Antibody substitutions against an AraC effector-binding domain

The surface this antibody Fv covers is formed by helices and strands, with hydrophobic and aromatic side chains lying among charged ones. It belongs to an AraC effector-binding domain-containing protein from Micrococcales. All structures and binding outcomes here are computed, not measured.

Target sequence: MEIVRGERVAQEIVGLHESVRMEELRDFFPRAMTAAGEALEARGVDPAGPPVALYEGMSEGTFEVTAGFPVPTGAAPSDDVVVAMLPGGATVEVIHEGSYDGLSDTYEELTAWFEENGMTPPTVMWEEYLVGPESGADPSHWQTRIVYPVG

Starting design: VH: EVQLVESGGGLVQPGRSLRLSCTASGFKFKHFAMSWVRQAPGKGLEWVAEILSEQLGNHTEYAESVKGRFTISRDDSKSIVYLQMNSLRTEDTALYYCTRDPHLSLSGYMFGISGSDVWGKGTTVTVSS VL: DIQMTQSPSSVSASVGDRVTITCRASQSIYKMLNWYQQKPGKAPKLLIYAASLLQSGVPSRFSGSGSGTDFTLTISSLQPEDFASYFCQQDLKVPFTFGGGTKVEME

A model of the two together, with the target as the first chain:
Amino acid sequence: MEIVRGERVAQEIVGLHESVRMEELRDFFPRAMTAAGEALEARGVDPAGPPVALYEGMSEGTFEVTAGFPVPTGAAPSDDVVVAMLPGGATVEVIHEGSYDGLSDTYEELTAWFEENGMTPPTVMWEEYLVGPESGADPSHWQTRIVYPVG
Amino acid sequence: EVQLVESGGGLVQPGRSLRLSCTASGFKFKHFAMSWVRQAPGKGLEWVAEILSEQLGNHTEYAESVKGRFTISRDDSKSIVYLQMNSLRTEDTALYYCTRDPHLSLSGYMFGISGSDVWGKGTTVTVSS
Amino acid sequence: DIQMTQSPSSVSASVGDRVTITCRASQSIYKMLNWYQQKPGKAPKLLIYAASLLQSGVPSRFSGSGSGTDFTLTISSLQPEDFASYFCQQDLKVPFTFGGGTKVEME
């Protein structure tokens, strides 16, 4: 696992946005992915990349979360979905390989990295599910990219 | 080797209390949610309670039939999950299984992957007068 | 509460048979469905999670399908070790309810 600095162009995503409690994420994520997928299919739009979860802060166990798919610029939302932006600029990124139960270790390493580099992690960040459960691959081969916009 | 070992079952009278323990080994216990599932003699499976990881605030949930009477808790330093069962009823008679629920990081919830992938052998609770 | 209706309650089958078990949720659970196998005197064992994903170490003769409210577990060619009870479970919303079970027994 290697934590790297990167640079990104701002990217539109289409999905659902909700203020959710931790215990509500089970219901929110499948609902959001279904809604986003159906909205894209209805318009004949292919996703511009893998599924994404954008986190825009956490307060008292409540998350501001947008989940869905990246889309080409200018895709209009339907009544059932919203458009959000992945920020452009400098980033700190890592690819987590393996099942999701190991992600806590990866986040601990990120926390240590920010501290060692004299930085505070931004409250905005996102995950990109490069190889996920739908791939049919063994969970040891799943890949999740964690992205912090720092610039 | 990943293992869950339950203990604390027994024969008790209605209205009494009992505390079950489940000792975990072979995995990073603090990263996982844990659950209790019970099975009455000759019957199907009934989910009882869950406790999420410390990262997820040790949040607890209960089946309606036990809410207010049972309390799930965990001690991550000892890798033990507990079920405190108060005001026991004959309907609580069952084999109680401790389970591990994988994918209980934030991203695990993203895909809803939380089936109980490790089960103990269970501990029997009999509530009878 | 989400009710899980499992059918049949039992099936008699022979080694080599294709066995199909169904599970119906009282409301959409998307793909949030697990299948477990339980042999007499033993703890349940996870077979399928997220409706169709095979748990590590489970033989490929087991498969799951469905989404929304209707789900199916299929054993493509029954083996002697597959005579057991099978349970579905939704894990979308608390309480994480199980189906009533299906006993697969030797004909």
């Amino acid at each position: 696992m290697e934590i790297v600095r990167g640079e990104r162009v701002a990217q539109e995503i289409v999905g659902l946005h909700e203020s959710v409690r931790m215990e509500e994420l089970r219901d929110f994520f499948p609902r959001a992915m279904t809604a986003a997928g159906e909205a894209l299919e209805a318009r004949g739009v292919d996703p511009a990349g893998p599924p994404v979860a954008l986190y825009e802060g956490m307060s008292e166990g409540t998350f501001e979360v947008t989940a869905g798919f990246p889309v080409p610029t200018g895709a209009a939302p339907s009544d059932d979905v919203v458009v959000a932006m992945l920020p452009g600029g400098a980033t700190v990124e890592v690819i987590h390989e393996g099942s999701y139960d190991g992600l806590s270790d990866t986040y601990e390493e990120l926390t240590a990295w920010f501290e060692e580099n004299g930085m505070t992690p931004p409250t905005v960040m996102w995950e990109e599910y490069l190889v996920g459960p739908e791939s049919g691959a063994d969970p040891s081969h799943w890949q999740t990219r964690i992205v912090y916009p720092v610039g | 080797e990943v293992q869950l070992v339950e203990s604390g079952g027994g024969l008790v009278q209605p209205g009494r209390s009992l505390r079950l323990s489940c000792t975990a080994s072979g995995f990073k216990f603090k990263h996982f949610a844990m659950s209790w599932v019970r099975q009455a003699p000759g019957k199907g499976l009934e989910w009882v309670a869950e406790i999420l990881s410390e990262q997820l605030g040790n949040h607890t949930e209960y089946a309606e039939s036990v809410k207010g009477r049972f309390t799930i808790s965990r001690d991550d330093s000892k890798s033990i999950v507990y079920l405190q069962m108060n005001s026991l009823r004959t309907e609580d008679t069952a084999l109680y299984y401790c389970t591990r629920d994988p994918h209980l990081s934030l991203s695990g919830y993203m895909f809803g992957i939380s089936g109980s992938d490790v089960w103990g052998k269970g501990t029997t609770v009999t509530v009878s007068s | 509460d989400i009710q899980m209706t499992q059918s049949p309650s039992s099936v008699s089958a022979s080694v080599g048979d294709r066995v199909t078990i169904t599970c119906r949720a009282s409301q959409s659970i998307y793909k949030m469905l697990n299948w477990y196998q339980q042999k007499p005197g033993k703890a349940p064992k996870l077979l399928i999670y997220a409706a169709s994903l095979l748990q590590s170490g489970v033989p490929s003769r087991f498969s799951g399908s469905g989404s929304g409210t209707d789900f199916t577990l299929t054993i493509s060619s029954l083996q002697p070790e597959d005579f057991a009870s099978y349970f579905c479970q939704q894990d979308l919303k608390v309480p994480f309810t199980f189906g009533g079970g299906t006993k697969v027994e030797m004909e």

The prefixes H: and L: mark the binder's heavy and light chains, and unprefixed residues are the target's. Numbering is sequential along each chain. Each variant is made from, and compared with, the best design so far, called the parent.

1. Problem: L:F96, in CDR-L3, rests against R26. What does L:F96→L do? Solution: The modelled interface improves, and this variant becomes the parent. Leucine still meets R26, while H:H59 gains M22 and L:M32 loses R26. A smaller hydrophobic group may fit better beside the arginine, though the contacts offer no clear explanation.

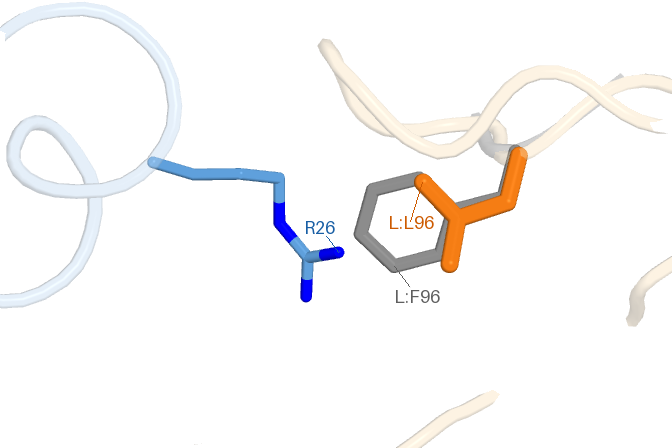
L:F96→L beside R26, with the old side chain gray, the new one orange and the target blue. Each close-up shows one of several predicted models, with close polar atoms joined by dashes; the text goes by what most predictions agree on, which may be fewer bonds.

2. Problem: In CDR-H3, H:H103 grazes Y100 and D101, H:L106 contacts L25, Y55 and F63, and H:M110 lies against F29, M33, A53 and Y129. How does H:H103→F + H:L106→F + H:M110→Y fare? Solution: It ranks far lower and is dropped. H:F103 has no lasting partner, and H:F106 retains only F63. H:Y110 abandons F29, M33 and A53, lying against Y100, Y129 and P133 and hydrogen-bonding to E134. Rigid rings probably fit this hydrophobic surface less well than aliphatic chains, but no substitution is isolated.

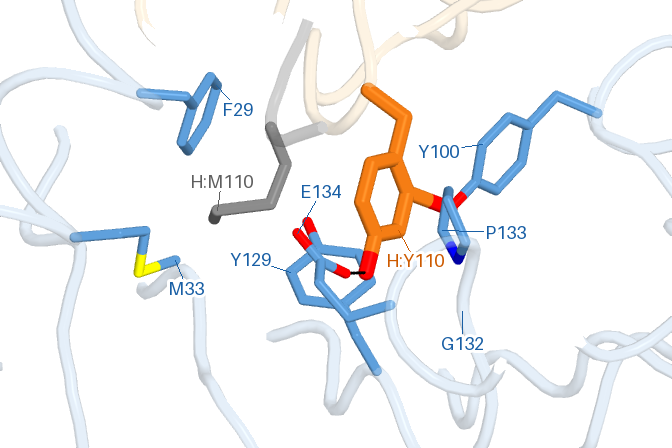
H:M110→Y with F29, M33, Y100, Y129, P133 and E134.

3. Problem: L:Y30, in CDR-L1, covers P30, R31 and T34, and L:L96 adjoins R26. What follows from L:Y30→A + L:L96→H? Solution: The calculation strongly disfavors the pair, so the parent stays. The binder cannot be placed reliably, leaving its contacts unknown. Removing a broad ring from the helix, putting a polar ring beside R26, or both could be responsible.

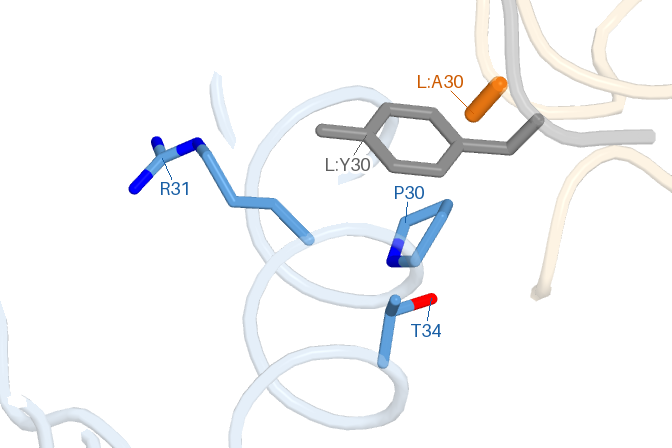
L:Y30→A with P30, R31 and T34.

4. Problem: In CDR-H3, H:S105 brushes Y100 and L103, while H:S107 sits against Y100 and Y129 and hydrogen-bonds to E127. What is the effect of H:S105→K + H:S107→M? Solution: It is predicted to be severely damaging and is not kept. No dependable pose emerges. The longer side chains plausibly crowd the site, and methionine lacks the hydroxyl that serine offers E127.

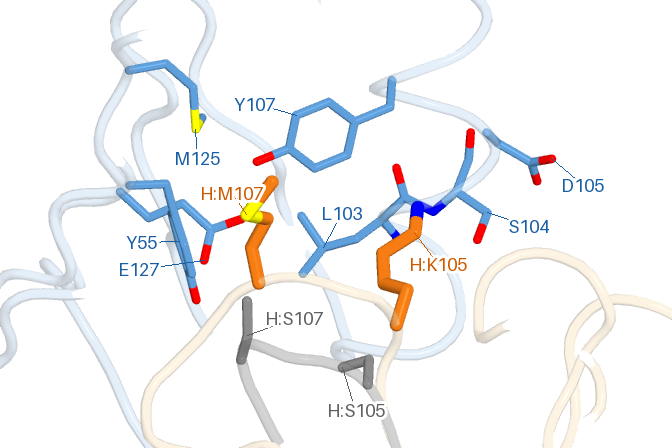
H:S105→K + H:S107→M laid onto the parent's pose, near Y55, L103, S104, Y107 and E127.

5. Problem: H:L104, in CDR-H3, only skims R26 and D101, and L:V94, in CDR-L3, has no consistent target contact. Where does H:L104→G + L:V94→Y rank? Solution: It ranks higher, and both substitutions carry forward. L:Y94 leans on R26 and hydrogen-bonds to it, H:G104 remains marginally in touch with D101, and H:S105 gains a hydrogen bond to the Y100 backbone. Tyrosine probably supplies reach that valine lacks, and glycine may let the loop settle, but their shares cannot be separated.

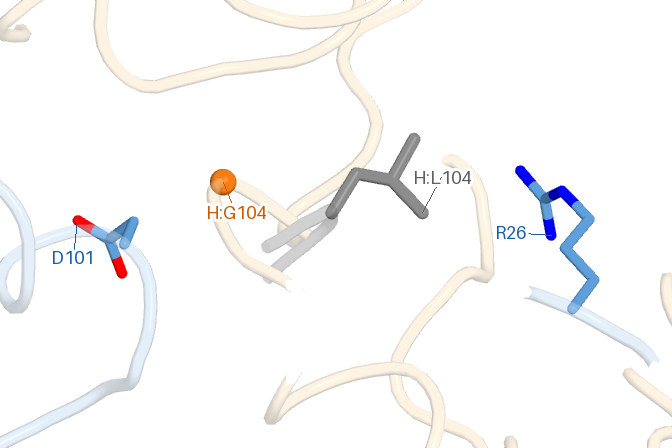
H:L104→G with R26 and D101.

6. Problem: H:H59, in CDR-H2, contacts M22; H:P102, in CDR-H3, just reaches D101; and L:M32, in CDR-L1, meets P30. What comes of H:H59→Y + H:P102→I + L:M32→N? Solution: The set is favored by the calculation and gives the new parent. H:Y59 spans M22 and E23, hydrogen-bonding to the latter, while H:I102 and L:N32 make only glancing contacts. Elsewhere, H:M110 adds A67. Pairing a hydroxyl with a carboxylate is one possible benefit, although the other substitutions could help by shaping their loops.

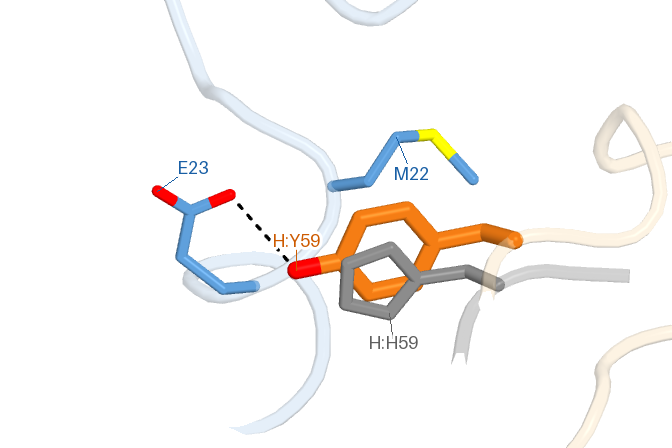
H:H59→Y with M22 and E23.

7. Problem: H:Y109, in CDR-H3, lies along L25, R26 and F29. How does H:Y109→L compare? Solution: The modelled interface deteriorates, and the parent keeps its tyrosine. Leucine holds L25 and R26 but not F29, and the salt bridge from H:D101 to R26 disappears. In this setting, the smaller side chain seems to fill the space against the helix less completely.

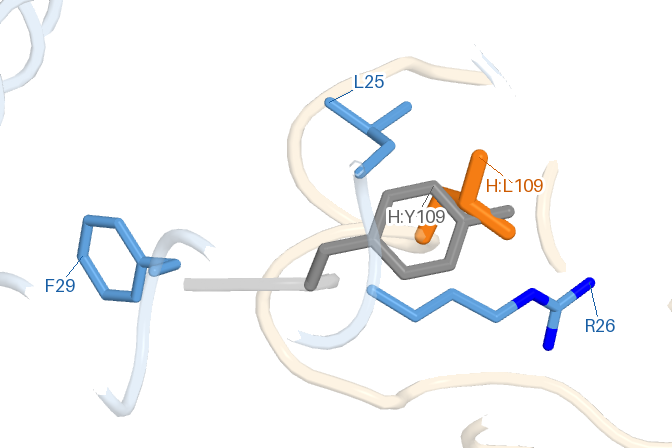
H:Y109→L with L25, R26 and F29.

8. Problem: H:A33, in CDR-H1, has no steady partner, H:Y109 contacts L25, R26 and F29, and framework residue L:Y49 grazes P139 and W142. What does H:A33→W + H:Y109→L + L:Y49→A do? Solution: The combination is predicted to be advantageous and becomes the parent. H:W33 presses against R26, H:L109 reaches F29 as well as L25 and R26, and H:L56 gains F63. L:A49 makes no lasting contact. Since the leucine alone ranks lower, its companions probably compensate or change its surroundings. Tryptophan is an appealing candidate because its broad aromatic face suits arginine.

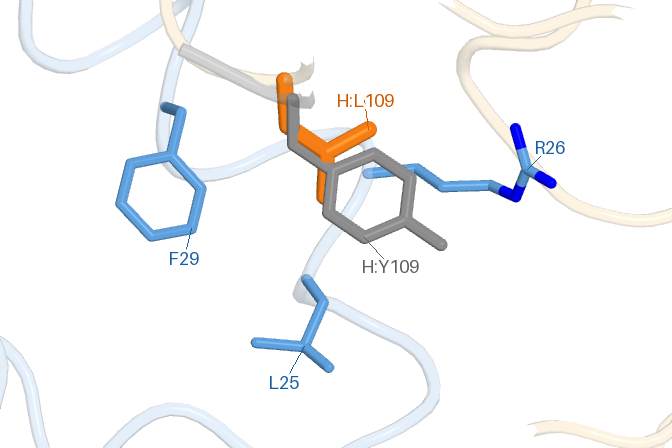
H:Y109→L beside L25, R26 and F29.

9. Problem: H:S107 touches Y100 and Y129 and hydrogen-bonds to E127, while L:L96 flanks R26. How is H:S107→M + L:L96→T judged? Solution: It is heavily disfavored, leaving the parent in place. Methionine contacts Y100, L103 and Y129 but forfeits the E127 bond, and threonine falls away from R26. Either loss could matter, though the poor showing of both variants containing H:M107 casts suspicion on the methionine.

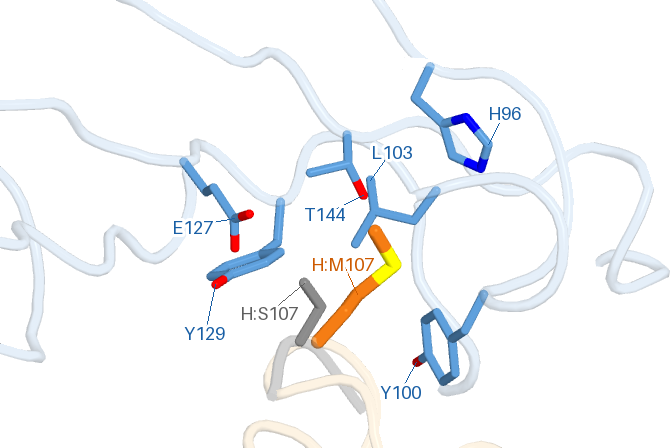
H:S107→M with Y100, L103, E127 and Y129.

10. Problem: H:Y59 rests on M22 and E23, and H:L109 on L25, R26 and F29. What happens with H:Y59→H + H:L109→F? Solution: The pair is predicted to be tolerated, ranking about level with the parent, which is retained. Histidine keeps only M22, phenylalanine preserves the leucine's partners, and H:W33 adds L25. Both positions appear to allow some latitude, unless a gain at one offsets a loss at the other.

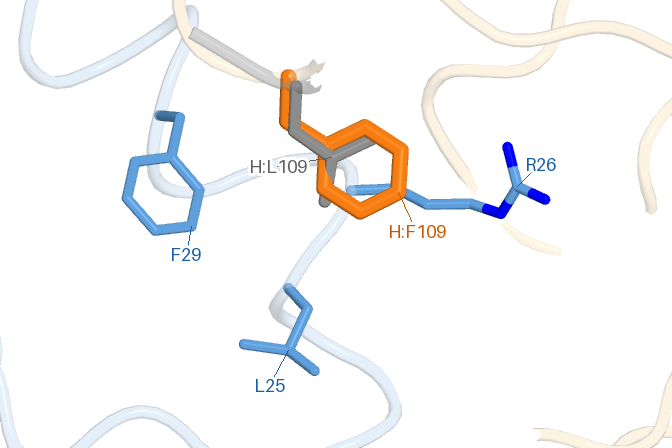
H:L109→F with L25, R26 and F29.

11. Problem: H:Q55, in CDR-H2, brushes M58; H:L106 nestles against L25, Y55 and F63; and H:S107 engages Y100, Y129 and E127. Where does H:Q55→I + H:L106→V + H:S107→W land? Solution: It ranks much lower and is set aside. H:I55 finds no regular partner, and H:V106 reaches only L25. H:W107 contacts Y100, L103, Y107 and E127 and still hydrogen-bonds to E127, so that bond alone does not rescue the variant. Valine may be too short for its site, or tryptophan too bulky for its own.

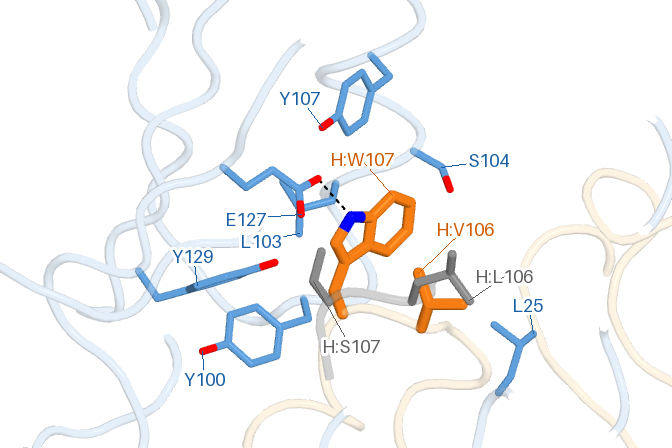
H:L106→V + H:S107→W with L25, Y100, L103, Y107, E127 and Y129.

12. Problem: H:W33 lies against R26. What is the result of H:W33→F? Solution: The calculation disfavors it, so tryptophan stays. Phenylalanine scarcely reaches R26, while H:L56 loses F63 and H:L109 loses L25. This lone substitution suggests that the larger ring both covers the arginine and supports neighboring hydrophobic contacts.

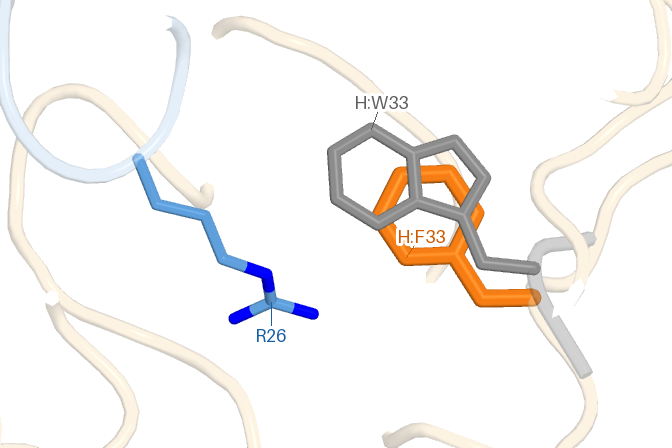
H:W33→F with R26.

13. Problem: H:L56, in CDR-H2, contacts M22, L25 and F63; H:I102 skims D101; and H:L106 meets L25, Y55 and F63. How does H:L56→N + H:I102→L + H:L106→Y perform? Solution: The modelled interface deteriorates sharply, and the parent stands. H:N56 merely grazes M22, H:L102 has no persistent contact, and H:Y106 keeps L25 but trades Y55 and F63 for M22 and F29. H:W33 also loses R26. A likely cause is disruption of the leucine pair around F63, which a polar amide and a bulky phenol would replace poorly.

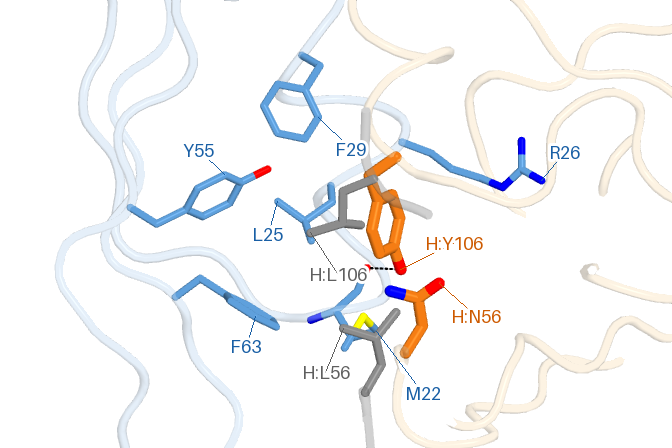
H:L56→N + H:L106→Y with M22, L25, F29, Y55 and F63.

14. Problem: H:W33 covers R26, H:Y59 meets M22 and E23, and H:M110 sits among F29, M33, A53, A67 and Y129. What does H:W33→D + H:Y59→H + H:M110→Y bring? Solution: It is predicted to be highly damaging and is not adopted. Despite its complementary charge, aspartate forms no steady contact with R26, and the H:D101 salt bridge to that arginine is lost. Histidine keeps only E23, while tyrosine exchanges A67 for P51. Uncovering R26, straining the methionine's site, or both may account for the drop.

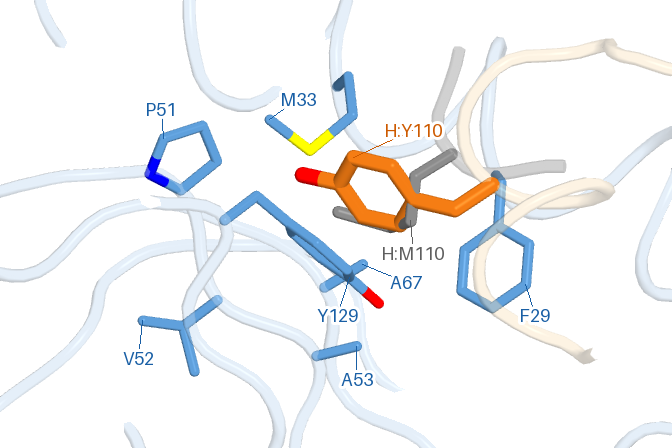
H:M110→Y with F29, M33, P51, A53, A67 and Y129.

The best design overall is variant 8, which ranks far higher than the start and has a confidently predicted interface. It carries H:A33→W + H:H59→Y + H:P102→I + H:L104→G + H:Y109→L + L:M32→N + L:Y49→A + L:V94→Y + L:F96→L.

Final design: VH: EVQLVESGGGLVQPGRSLRLSCTASGFKFKHFWMSWVRQAPGKGLEWVAEILSEQLGNYTEYAESVKGRFTISRDDSKSIVYLQMNSLRTEDTALYYCTRDIHGSLSGLMFGISGSDVWGKGTTVTVSS VL: DIQMTQSPSSVSASVGDRVTITCRASQSIYKNLNWYQQKPGKAPKLLIAAASLLQSGVPSRFSGSGSGTDFTLTISSLQPEDFASYFCQQDLKYPLTFGGGTKVEME

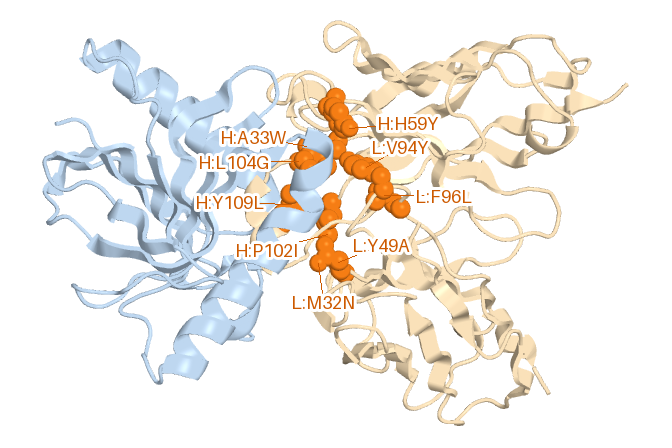
The final complex, with the target pale blue, the binder pale orange and side chains that differ from the start as orange spheres.

The predictions favor a binder that surrounds R26 with both packing and charge. That means a large aromatic ring at H:33, leucine at L:96, tyrosine at L:94, and salt bridges from H:E50 and H:D101. The ring of L:Y30 covers the nearby P30, R31 and T34.

Across the hydrophobic surface they favor aliphatic side chains: leucines at H:56 and H:106 against L25 and F63, and flexible methionine at H:110 among F29, M33 and Y129. Small, polar H:S107 serves E127, while H:F111, never varied, lies against Y100, Y129 and P133. With H:W33 present, H:109 appears to accept leucine or phenylalanine.

The most directly supported thing to avoid is shrinking the ring at H:33. On the evidence of combined substitutions only, the predictions also disfavor bulk at H:105 or H:107, valine or an aromatic ring at H:106, tyrosine at H:110, polar replacements at H:56 or L:96, and loss of the ring at L:30.